Mutating an antibody Fv against a Gluconobacter HTH protein

The starting design was an antibody Fv modelled against the helices and adjoining loops of an HTH cro/C1-type domain-containing protein from Gluconobacter. All structures and binding effects here were computed, and none was measured. Numbering runs sequentially along each chain.

Target: MPNLTKIIARNVKALRLERDLTISIFAAKAFLSEELVSEIEEGIHRPTPEELLQISEAFQISPSRLLSDH

Starting design: VH: EVQLVESGGDLVKPGGSLKLSCAASGFTFSNYLMSWVRQTPDKRLEWVATISPSSVNIYYPDTVKGRFTISRDNAKNTLYLQMSSLKSEDTAMYYCTRDLYSVVPVPDPEDYWGQGTSVTVSS VL: NIMMTQSPSSLAVSAGEKVTMNCKSSQSLPDELKWLIYVAWYQQKPGQSPKLLIYWYTKRASGVPDRFTGSGSGTDFTLTISSVQTEDLAVYYCHQSSILGGWTFGGGTKLEIK

A model of the two together, with the target as the first chain:
Amino acid sequence: MPNLTKIIARNVKALRLERDLTISIFAAKAFLSEELVSEIEEGIHRPTPEELLQISEAFQISPSRLLSDH
Amino acid sequence: EVQLVESGGDLVKPGGSLKLSCAASGFTFSNYLMSWVRQTPDKRLEWVATISPSSVNIYYPDTVKGRFTISRDNAKNTLYLQMSSLKSEDTAMYYCTRDLYSVVPVPDPEDYWGQGTSVTVSS
Amino acid sequence: NIMMTQSPSSLAVSAGEKVTMNCKSSQSLPDELKWLIYVAWYQQKPGQSPKLLIYWYTKRASGVPDRFTGSGSGTDFTLTISSVQTEDLAVYYCHQSSILGGWTFGGGTKLEIK
């Protein structure tokens, strides 16, 4: 079974960097702390459904993009 | 405090169209995931559509995909459901719902359902 | 897509009795998805819209009395009313919820008080 926490970590970091956002700016857009964003991107914190909604809305994407291997 | 008031339900003929509205008050509408759920005459509940706070993500079951369009106007605190190509099986009470999930977290999340608006599709 | 099957379709009990109603999903959720998708229970009293009783499998919604308990795992979920009151006359629906859409409801269990 794929590890969704690591998949989400990779996808969040890639999407943030693609949009040229710092962790600080992205965290503010998503209503998350910088520490939480860092932990998500490091694969340490498993996002809750509410946090996935916050992230996907900040990126203007489907939450399913965060869960995809590709 | 929280109120969801649906309107626009009517009697229509098969093949017809109808637009439902849901006026929201008592909360920050733009923060919430919103849905339409219908209750058919046999009392079964069926999910109809979901729209994210920014409208970027919209979901439908196959039963209504291509015929129904959910939308929202966050400036007017209003949710909409445009229905077309109506069939007799679309006859139901249509409820506007506010989901538990908000982009600005709250300590004790709750969902809310309106009173419903009645749609009858009959020749 | 996961279907929810409720049983029984109806039951009648005396006030003060314990009631158990069941909801079965068509397949078990992978562990990775359990955080994204949850089972909820709704109560619909006559002439009213549905009201959330239980979310996240076991958590009581605000204002819900302690006599209502949600439980279960895998594919089998249960709503228990430890001592039924006359005001508990309603139809009860189980429901699978998700921020990804794809909501499904059970067919309902009608509870009557003798």
């Amino acid at each position: 079974m794929p590890n969704l926490t690591k998949i989400i970590a990779r996808n969040v970091k890639a999407l943030r960097l693609e949009r040229d956002l710092t962790i600080s700016i992205f965290a503010a857009k998503a209503f998350l702390s910088e520490e939480l964003v860092s932990e998500i991107e490091e694969g340490i914190h498993r996002p809750t459904p509410e946090e996935l909604l916050q992230i996907s809305e900040a990126f203007q994407i489907s939450p399913s993009r965060l869960l995809s291997d590709h | 405090e929280v109120q969801l008031v649906e309107s626009g339900g009517d009697l229509v003929k098969p093949g017809g169209s109808l637009k439902l509205s849901c006026a929201a008050s008592g909360f920050t509408f733009s923060n919430y995931l919103m849905s339409w759920v219908r209750q058919t005459p046999d009392k079964r509940l069926e999910w109809v559509a979901t729209i994210s706070p920014s409208s970027v993500n919209i979901y439908y079951p196959d039963t209504v995909k291509g015929r129904f369009t959910i939308s929202r106007d966050n400036a007017k605190n209003t949710l909409y459901l445009q229905m077309s190509s109506l069939k007799s099986e679309d006859t139901a009470m249509y409820y506007c719902t506010r989901d538990l999930y908000s982009v600005v977290p709250v300590p004790d999340p709750e969902d809310y359902w309106g009173q419903g608006t009645s749609v009858t599709v009959s020749s | 897509n996961i279907m929810m099957t409720q049983s029984p379709s109806s039951l009648a009990v005396s006030a003060g009795e314990k009631v158990t109603m069941n909801c079965k999903s068509s397949q078990s959720l992978p562990d990775e998805l359990k955080w994204l998708i949850y089972v909820a229970w709704y109560q619909q009293k006559p002439g009213q819209s549905p009201k959330l009783l239980i979310y996240w499998y076991t958590k009581r919604a605000s204002g819900v009395p302690d006599r209502f308990t949600g439980s279960g795992s895998g594919t089998d979920f249960t709503l228990t009313i430890s001592s039924v009151q006359t005001e508990d006359l309603a139809v009860y629906y189980c429901h699978q919820s998700s921020i990804l859409g794809g909501w499904t409801f059970g067919g309902g269990t009608k509870l009557e008080i003798k």

In CDR-H2, heavy Ser52 and Ser54 hydrogen-bonded to target Glu57, and heavy Asn57 to the backbone of target Ile61. CDR-H3 lay along the target helix from Pro49 to Glu57 and reached target Phe31. Light Glu32 and Trp35 rested against target Leu4, while light Ile99 sat among target Pro49, Leu52 and Pro63. This was the first reference, meaning the best design so far, on which each new one was built.

1. The light Glu32 to Asp mutant was predicted to bind about as well as the reference, and was not kept. Glu had leaned on target Leu4, whereas the shorter Asp only grazed target Met1 and Leu4. That packing apparently counted for little.

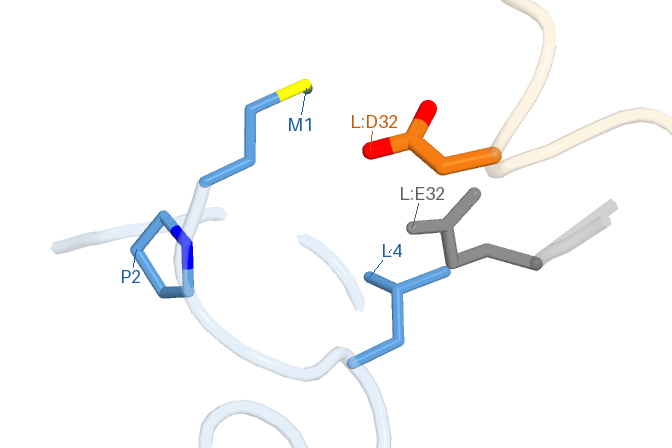
Light Glu32 to Asp, with the old side chain gray, the new one orange, and target Met1, Pro2 and Leu4 blue. Throughout, dashed lines are the polar contacts of just the one model drawn; the text counts only contacts that most of the models share.

2. Heavy Ser54 to Ile with heavy Tyr59 to Ala made a far looser predicted binder. Ser54 had hydrogen-bonded to target Glu57 and Gln60, while Tyr59 had only brushed target Ser62 and Pro63. The mutant could not be placed reliably, so blaming the lost serine hydroxyl is only an inference.

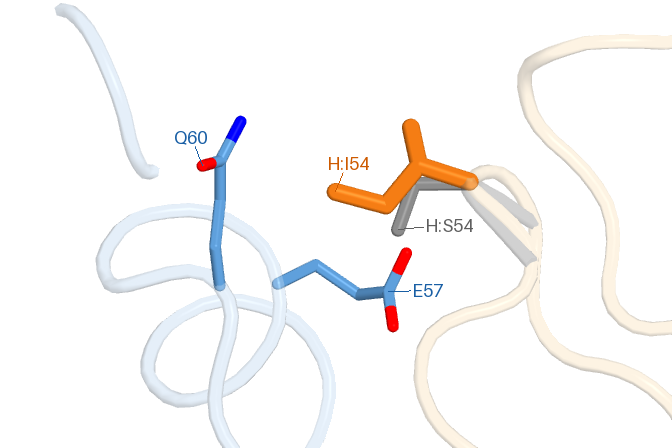
Heavy Ser54 to Ile beside target Glu57 and Gln60.

3. With light Leu36 to Lys and light Ile99 to Lys, the modelled grip loosened sharply. Ile99 had covered target Pro49, Leu52 and Pro63, with Leu36 at the edge of that patch. No dependable pose emerged, plausibly because burying charges against nonpolar residues is costly.

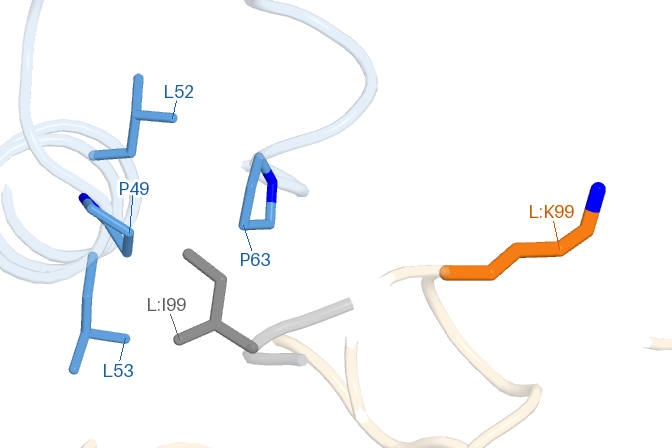
Light Ile99 to Lys, overlaid on the earlier pose, with target Pro49, Leu52 and Pro63.

4. Light Glu32 to Ser was expected to weaken binding. Like Asp, Ser kept only a faint touch on target Leu4, so the contacts did not explain the difference between them. The negative charge may have mattered more than the reach.

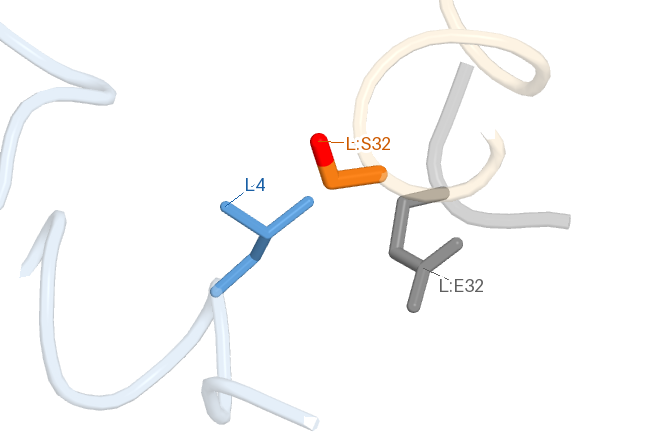
Light Glu32 to Ser near target Leu4, with the old binder overlaid on the new pose.

5. The mutant combining heavy Ser52 to Ile, Ser54 to Leu and Tyr59 to Asn with light Trp56 to Tyr was predicted to bind far less avidly than the reference. Its placement was uncertain. Tyr59 and Trp56 had made little or no contact, so the likelier cause was replacing both hydroxyls around target Glu57 with bulky hydrocarbon.

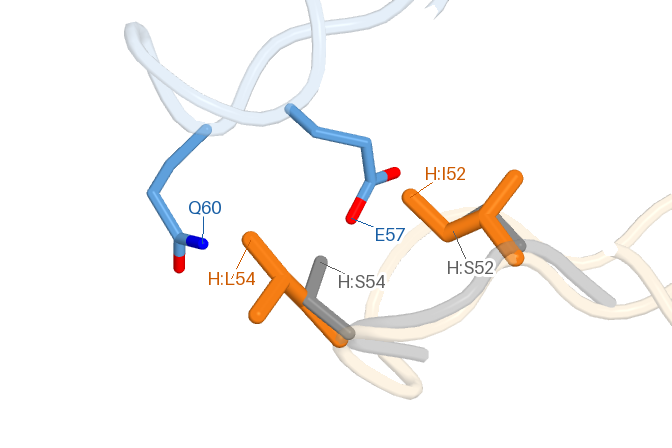
Heavy Ser52 to Ile and Ser54 to Leu, overlaid on the earlier pose, with target Glu57 and Gln60.

6. Heavy Pro53 to Phe with heavy Ser102 to Thr made a looser computed binder. Phe kept proline's contact with target Glu57 and added target Leu53, while Thr remained peripheral. Heavy Asn57 gained a hydrogen bond to target Glu57, but heavy Val56, Asn57 and Val103 each lost packing, suggesting that the ring displaced its neighbours.

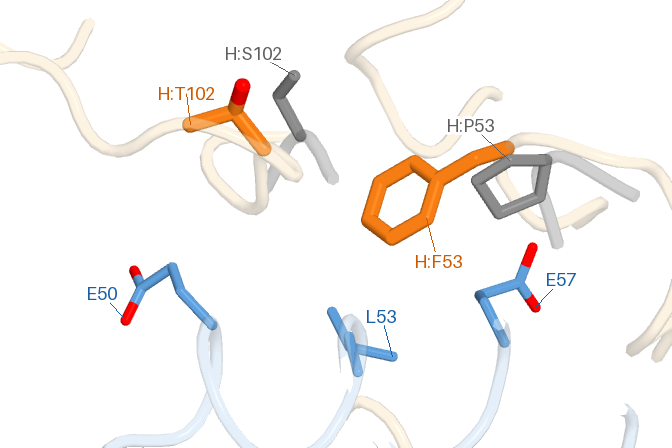
Heavy Pro53 to Phe and Ser102 to Thr with target Glu50, Leu53 and Glu57.

7. The predicted grip of the heavy Val56 to Ser design loosened. Ser traded packing against target Gln60 and Ile61 for a hydrogen bond to target Glu57, and light Trp35 came off target Leu4. Another bond to an already well-served carboxylate probably could not repay the lost packing.

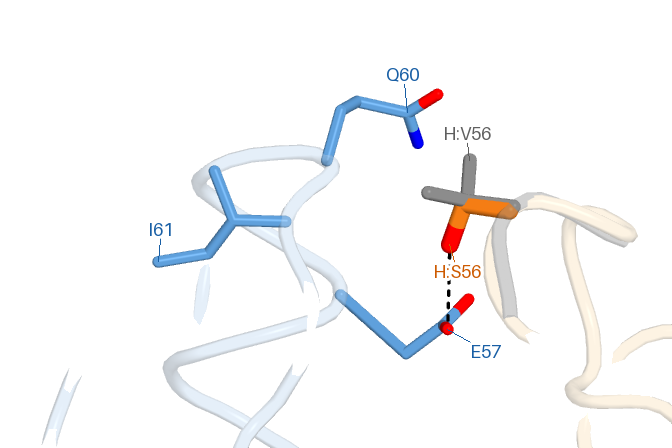
Heavy Val56 to Ser with target Glu57, Gln60 and Ile61.

8. Heavy Val104 to Met was expected to strengthen binding, and this design became the reference. Both side chains lay against target Phe31, but the longer, flexible Met may have fitted the ring better. The gain came although heavy Val56 lost its packing with target Ile61, and light Ile99 with target Leu52.

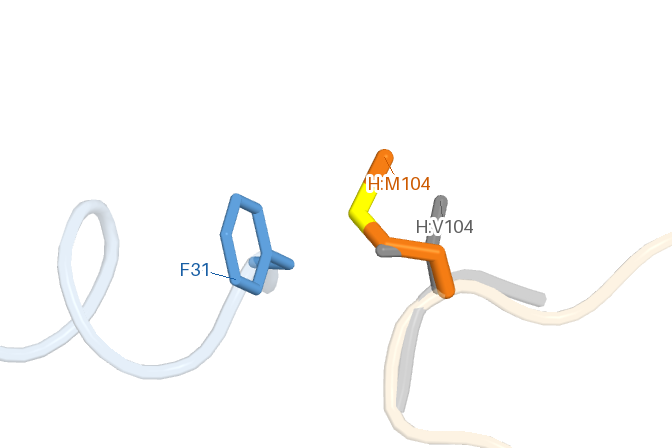
Heavy Val104 to Met beside target Phe31.

9. The mutant with heavy Pro105 to Leu and light Ile99 to Val was predicted to bind far less avidly than the reference. Pro105 had rested on target Glu50 and Gln54, and Ile99 on target Pro49. A floppier CDR-H3 or a shorter light side chain could have been responsible, but there was no trustworthy pose to inspect.

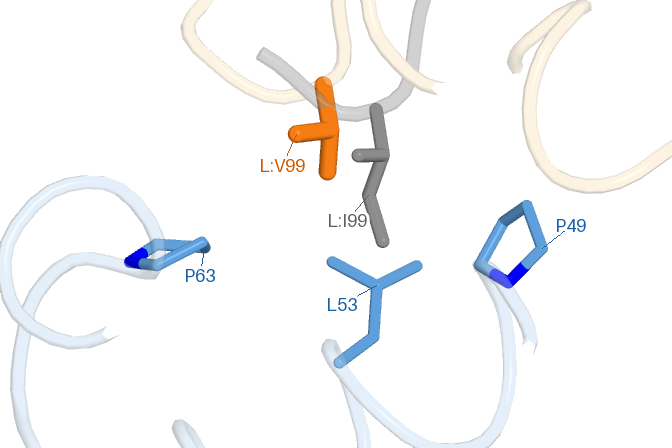
Light Ile99 to Val with target Pro49, Leu53 and Pro63.

10. Heavy Asn57 to Gln with heavy Tyr59 to Leu made a looser modelled binder. Gln gave up the bond to the target Ile61 backbone, instead bonding to target Ser62 and touching Pro63, while Leu made no lasting contact. Gln may have been too long for the original bond.

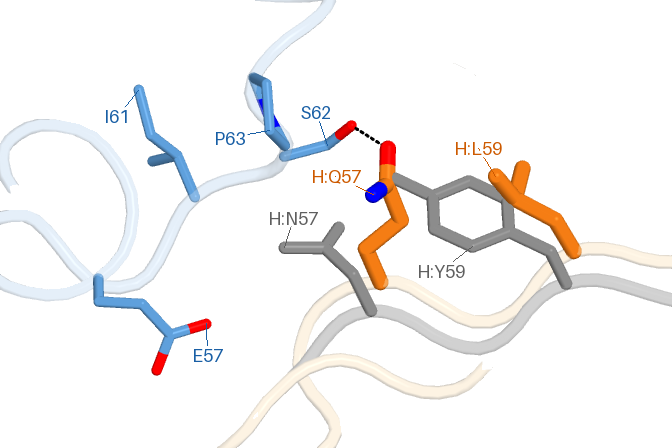
Heavy Asn57 to Gln and Tyr59 to Leu with target Ile61, Ser62 and Pro63.

11. With light Trp35 to Tyr and light Trp56 to Lys, the predicted grip tightened, and both were carried forward. In the outgoing reference, Trp35 had contacted target Ile8, Arg46, Pro49 and Leu52; Tyr instead met target Leu4 and Arg46. Lys replaced a residue with no steady contact and formed a salt bridge with target Glu50. Light Leu36 and Tyr38 also settled onto target Pro49, though heavy Tyr101 and Pro105 lost some packing.

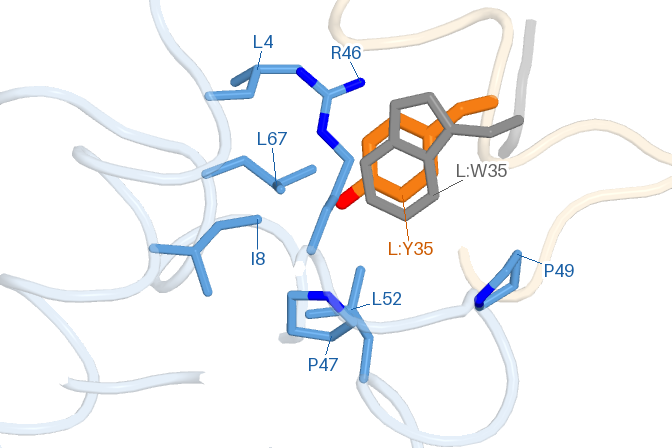
Light Trp35 to Tyr with target Leu4, Ile8, Arg46, Pro49 and Leu52.

12. Heavy Pro53 to Ala with light Tyr35 to Trp was expected to weaken binding. Ala scarcely reached target Glu57, where proline had packed. Trp kept target Leu4 and Arg46 and added Ile8, Pro49 and Leu67, so a wider footprint was no guarantee of improvement. Either mutation could have carried the cost.

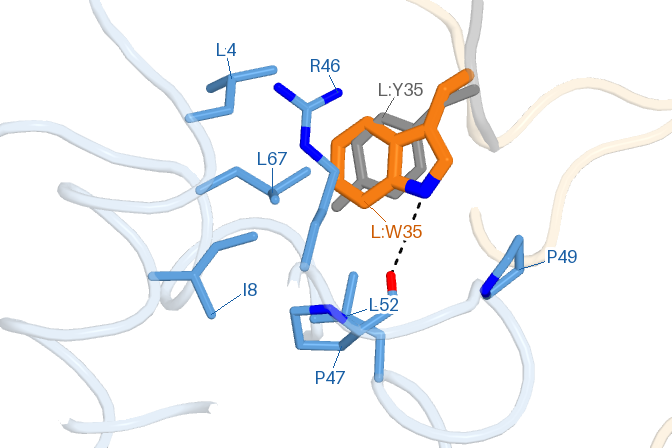
Light Tyr35 to Trp with target Leu4, Ile8, Arg46, Pro49 and Leu67.

13. The mutant with heavy Pro53 to Gly and heavy Met104 to Ile was predicted to bind less avidly than the reference. Gly all but lost target Glu57, whereas Ile still met target Phe31. Every replacement of this proline had fared worse, hinting that it shaped CDR-H2, although none was tested alone.

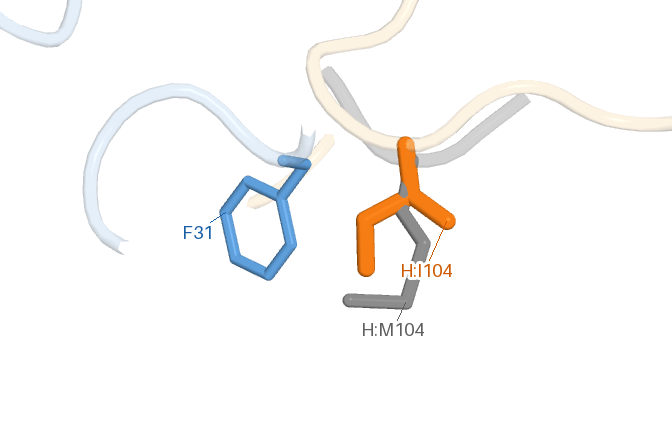
Heavy Met104 to Ile beside target Phe31.

14. Heavy Asn57 to Arg with heavy Val103 to Tyr made a far looser computed binder. Arg kept the bond to target Ile61 and added a salt bridge with target Glu57. Tyr kept the backbone bond to target Gln54, met target Phe31 and bonded to the target Lys29 backbone. These attractive contacts did not explain the result; strain from larger side chains is one possibility.

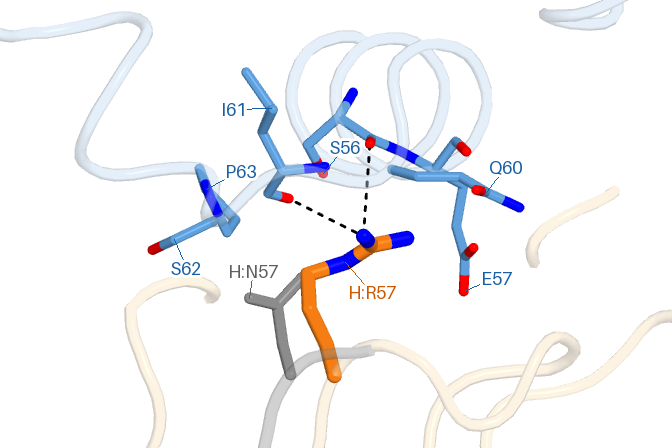
Heavy Asn57 to Arg with target Glu57, Ile61, Ser62 and Pro63.

15. The modelled grip of the light Tyr38 to Gly design loosened. Tyr had lain against target Pro49 and Glu50 and hydrogen-bonded to the latter. Gly did neither, which suggests that the ring, its hydroxyl or both had been useful.

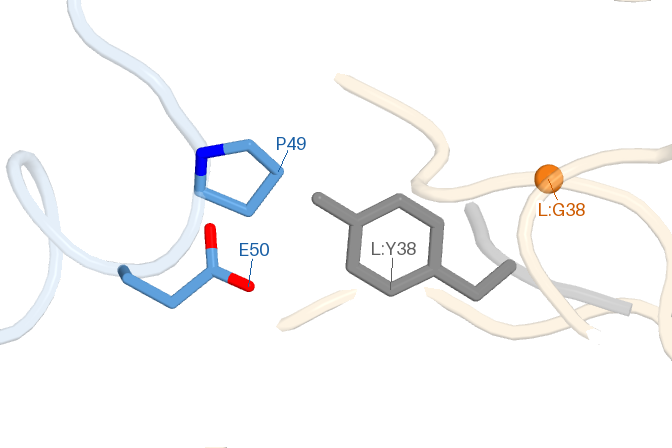
Light Tyr38 to Gly with target Pro49 and Glu50.

16. Heavy Asn57 to Asp was expected to weaken binding greatly. Asn had bonded to the target Ile61 backbone and touched target Ser62, but the mutant found no convincing pose. Asp is similar in size, so the likely problems were the lost hydrogen-bond donor and a negative charge near target Glu57.

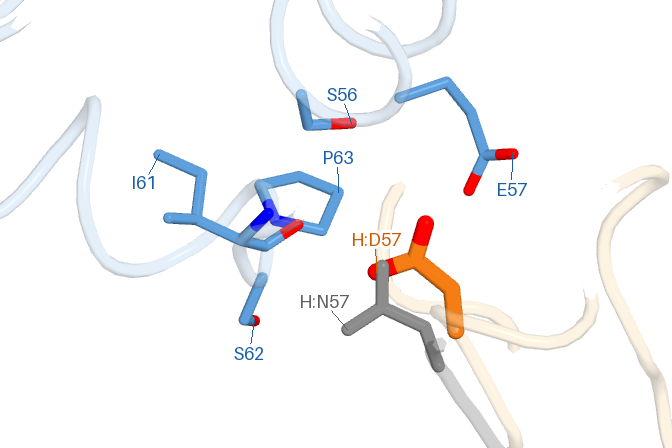
Heavy Asn57 to Asp, overlaid on the earlier pose, with target Glu57, Ile61 and Ser62.

17. The mutant with heavy Leu33 to Met and heavy Leu100 to Ile was predicted to bind more avidly than the reference, and replaced it. Met packed against target Leu53, which Leu had only skimmed, while heavy position 100 had no steady contact before or after. Heavy Val103 and Pro105 lost packing with target Gln54, and light Ile99 with target Leu53. Met's reach is a tempting explanation, but Ile could have helped indirectly.

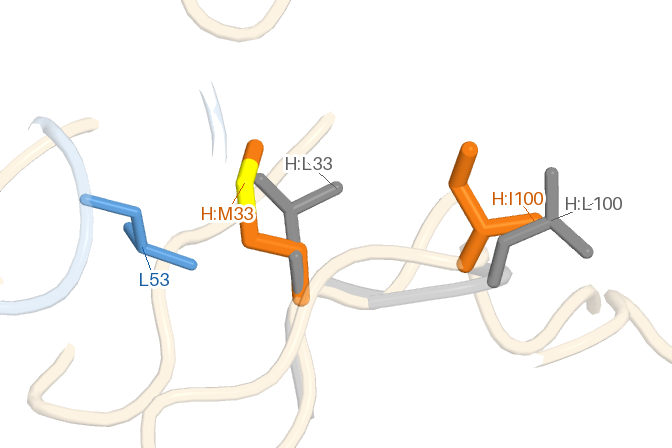
Heavy Leu33 to Met and Leu100 to Ile with target Leu53.

18. Heavy Asn31 to Tyr and Asp99 to Gly, with light Asp31 to Glu and Gly102 to Pro, made a tighter predicted binder, and all were kept. Tyr just brushed target Phe31, and the others still made no stable contact. Elsewhere, heavy Val103 gained packing with target Phe31 and Gln54, and light Tyr35 with target Thr48, while heavy Tyr101 came off target Glu50. The loops may have settled differently, but no single mutation could be credited.

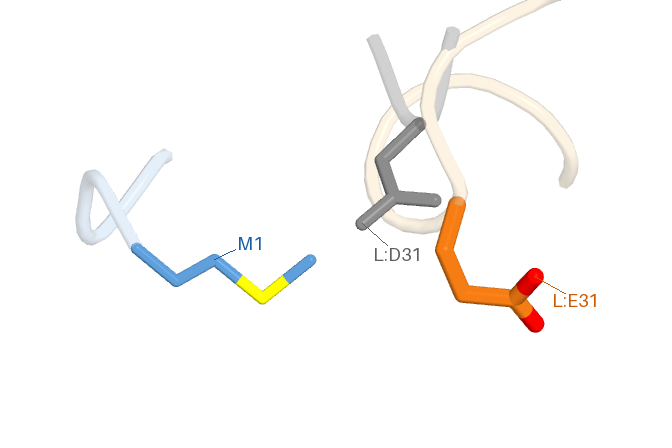
Light Asp31 to Glu with target Met1.

Design 18 was the best overall, with a confidently modelled interface and far better predicted binding than the start. It carried the mutations from designs 8, 11, 17 and 18.

Final design: VH: EVQLVESGGDLVKPGGSLKLSCAASGFTFSYYMMSWVRQTPDKRLEWVATISPSSVNIYYPDTVKGRFTISRDNAKNTLYLQMSSLKSEDTAMYYCTRGIYSVMPVPDPEDYWGQGTSVTVSS VL: NIMMTQSPSSLAVSAGEKVTMNCKSSQSLPEELKYLIYVAWYQQKPGQSPKLLIYKYTKRASGVPDRFTGSGSGTDFTLTISSVQTEDLAVYYCHQSSILGPWTFGGGTKLEIK

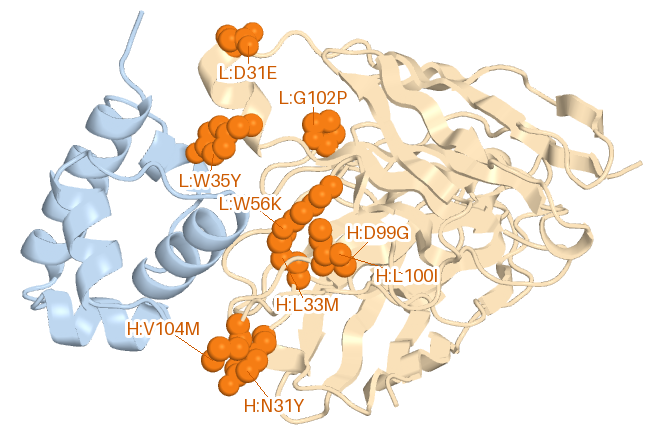
The final complex, with the target pale blue, the binder pale orange and side chains that differ from the start as orange spheres.

For this target, the predictions favored small hydrogen-bonding side chains in CDR-H2: Ser at heavy 52 and 54 for target Glu57 and Gln60, and Asn at heavy 57 for the target Ile61 backbone. Around them they favored nonpolar packing, with heavy Pro53 and Val56 alongside, heavy Met33 on target Leu53, and heavy Val103 and Met104 on target Phe31.

On the light chain, they favored Ile99 and Leu100 over the patch around target Pro63, Tyr35 along target Arg46 to Pro49, Tyr38 and a positive Lys56 facing target Glu50, and an acidic residue at light 32. Support for heavy Met33 and light Tyr35 and Lys56 came only from combined mutations.

The predictions argued against Asp at heavy 57, Ser at heavy 56 or light 32, and Gly at light 38. With less certainty about the individual culprits, they also disfavored greasy replacements for the CDR-H2 serines, lysines on the nonpolar patch, larger residues at heavy 57 and 103, and removing heavy Pro53 or Pro105.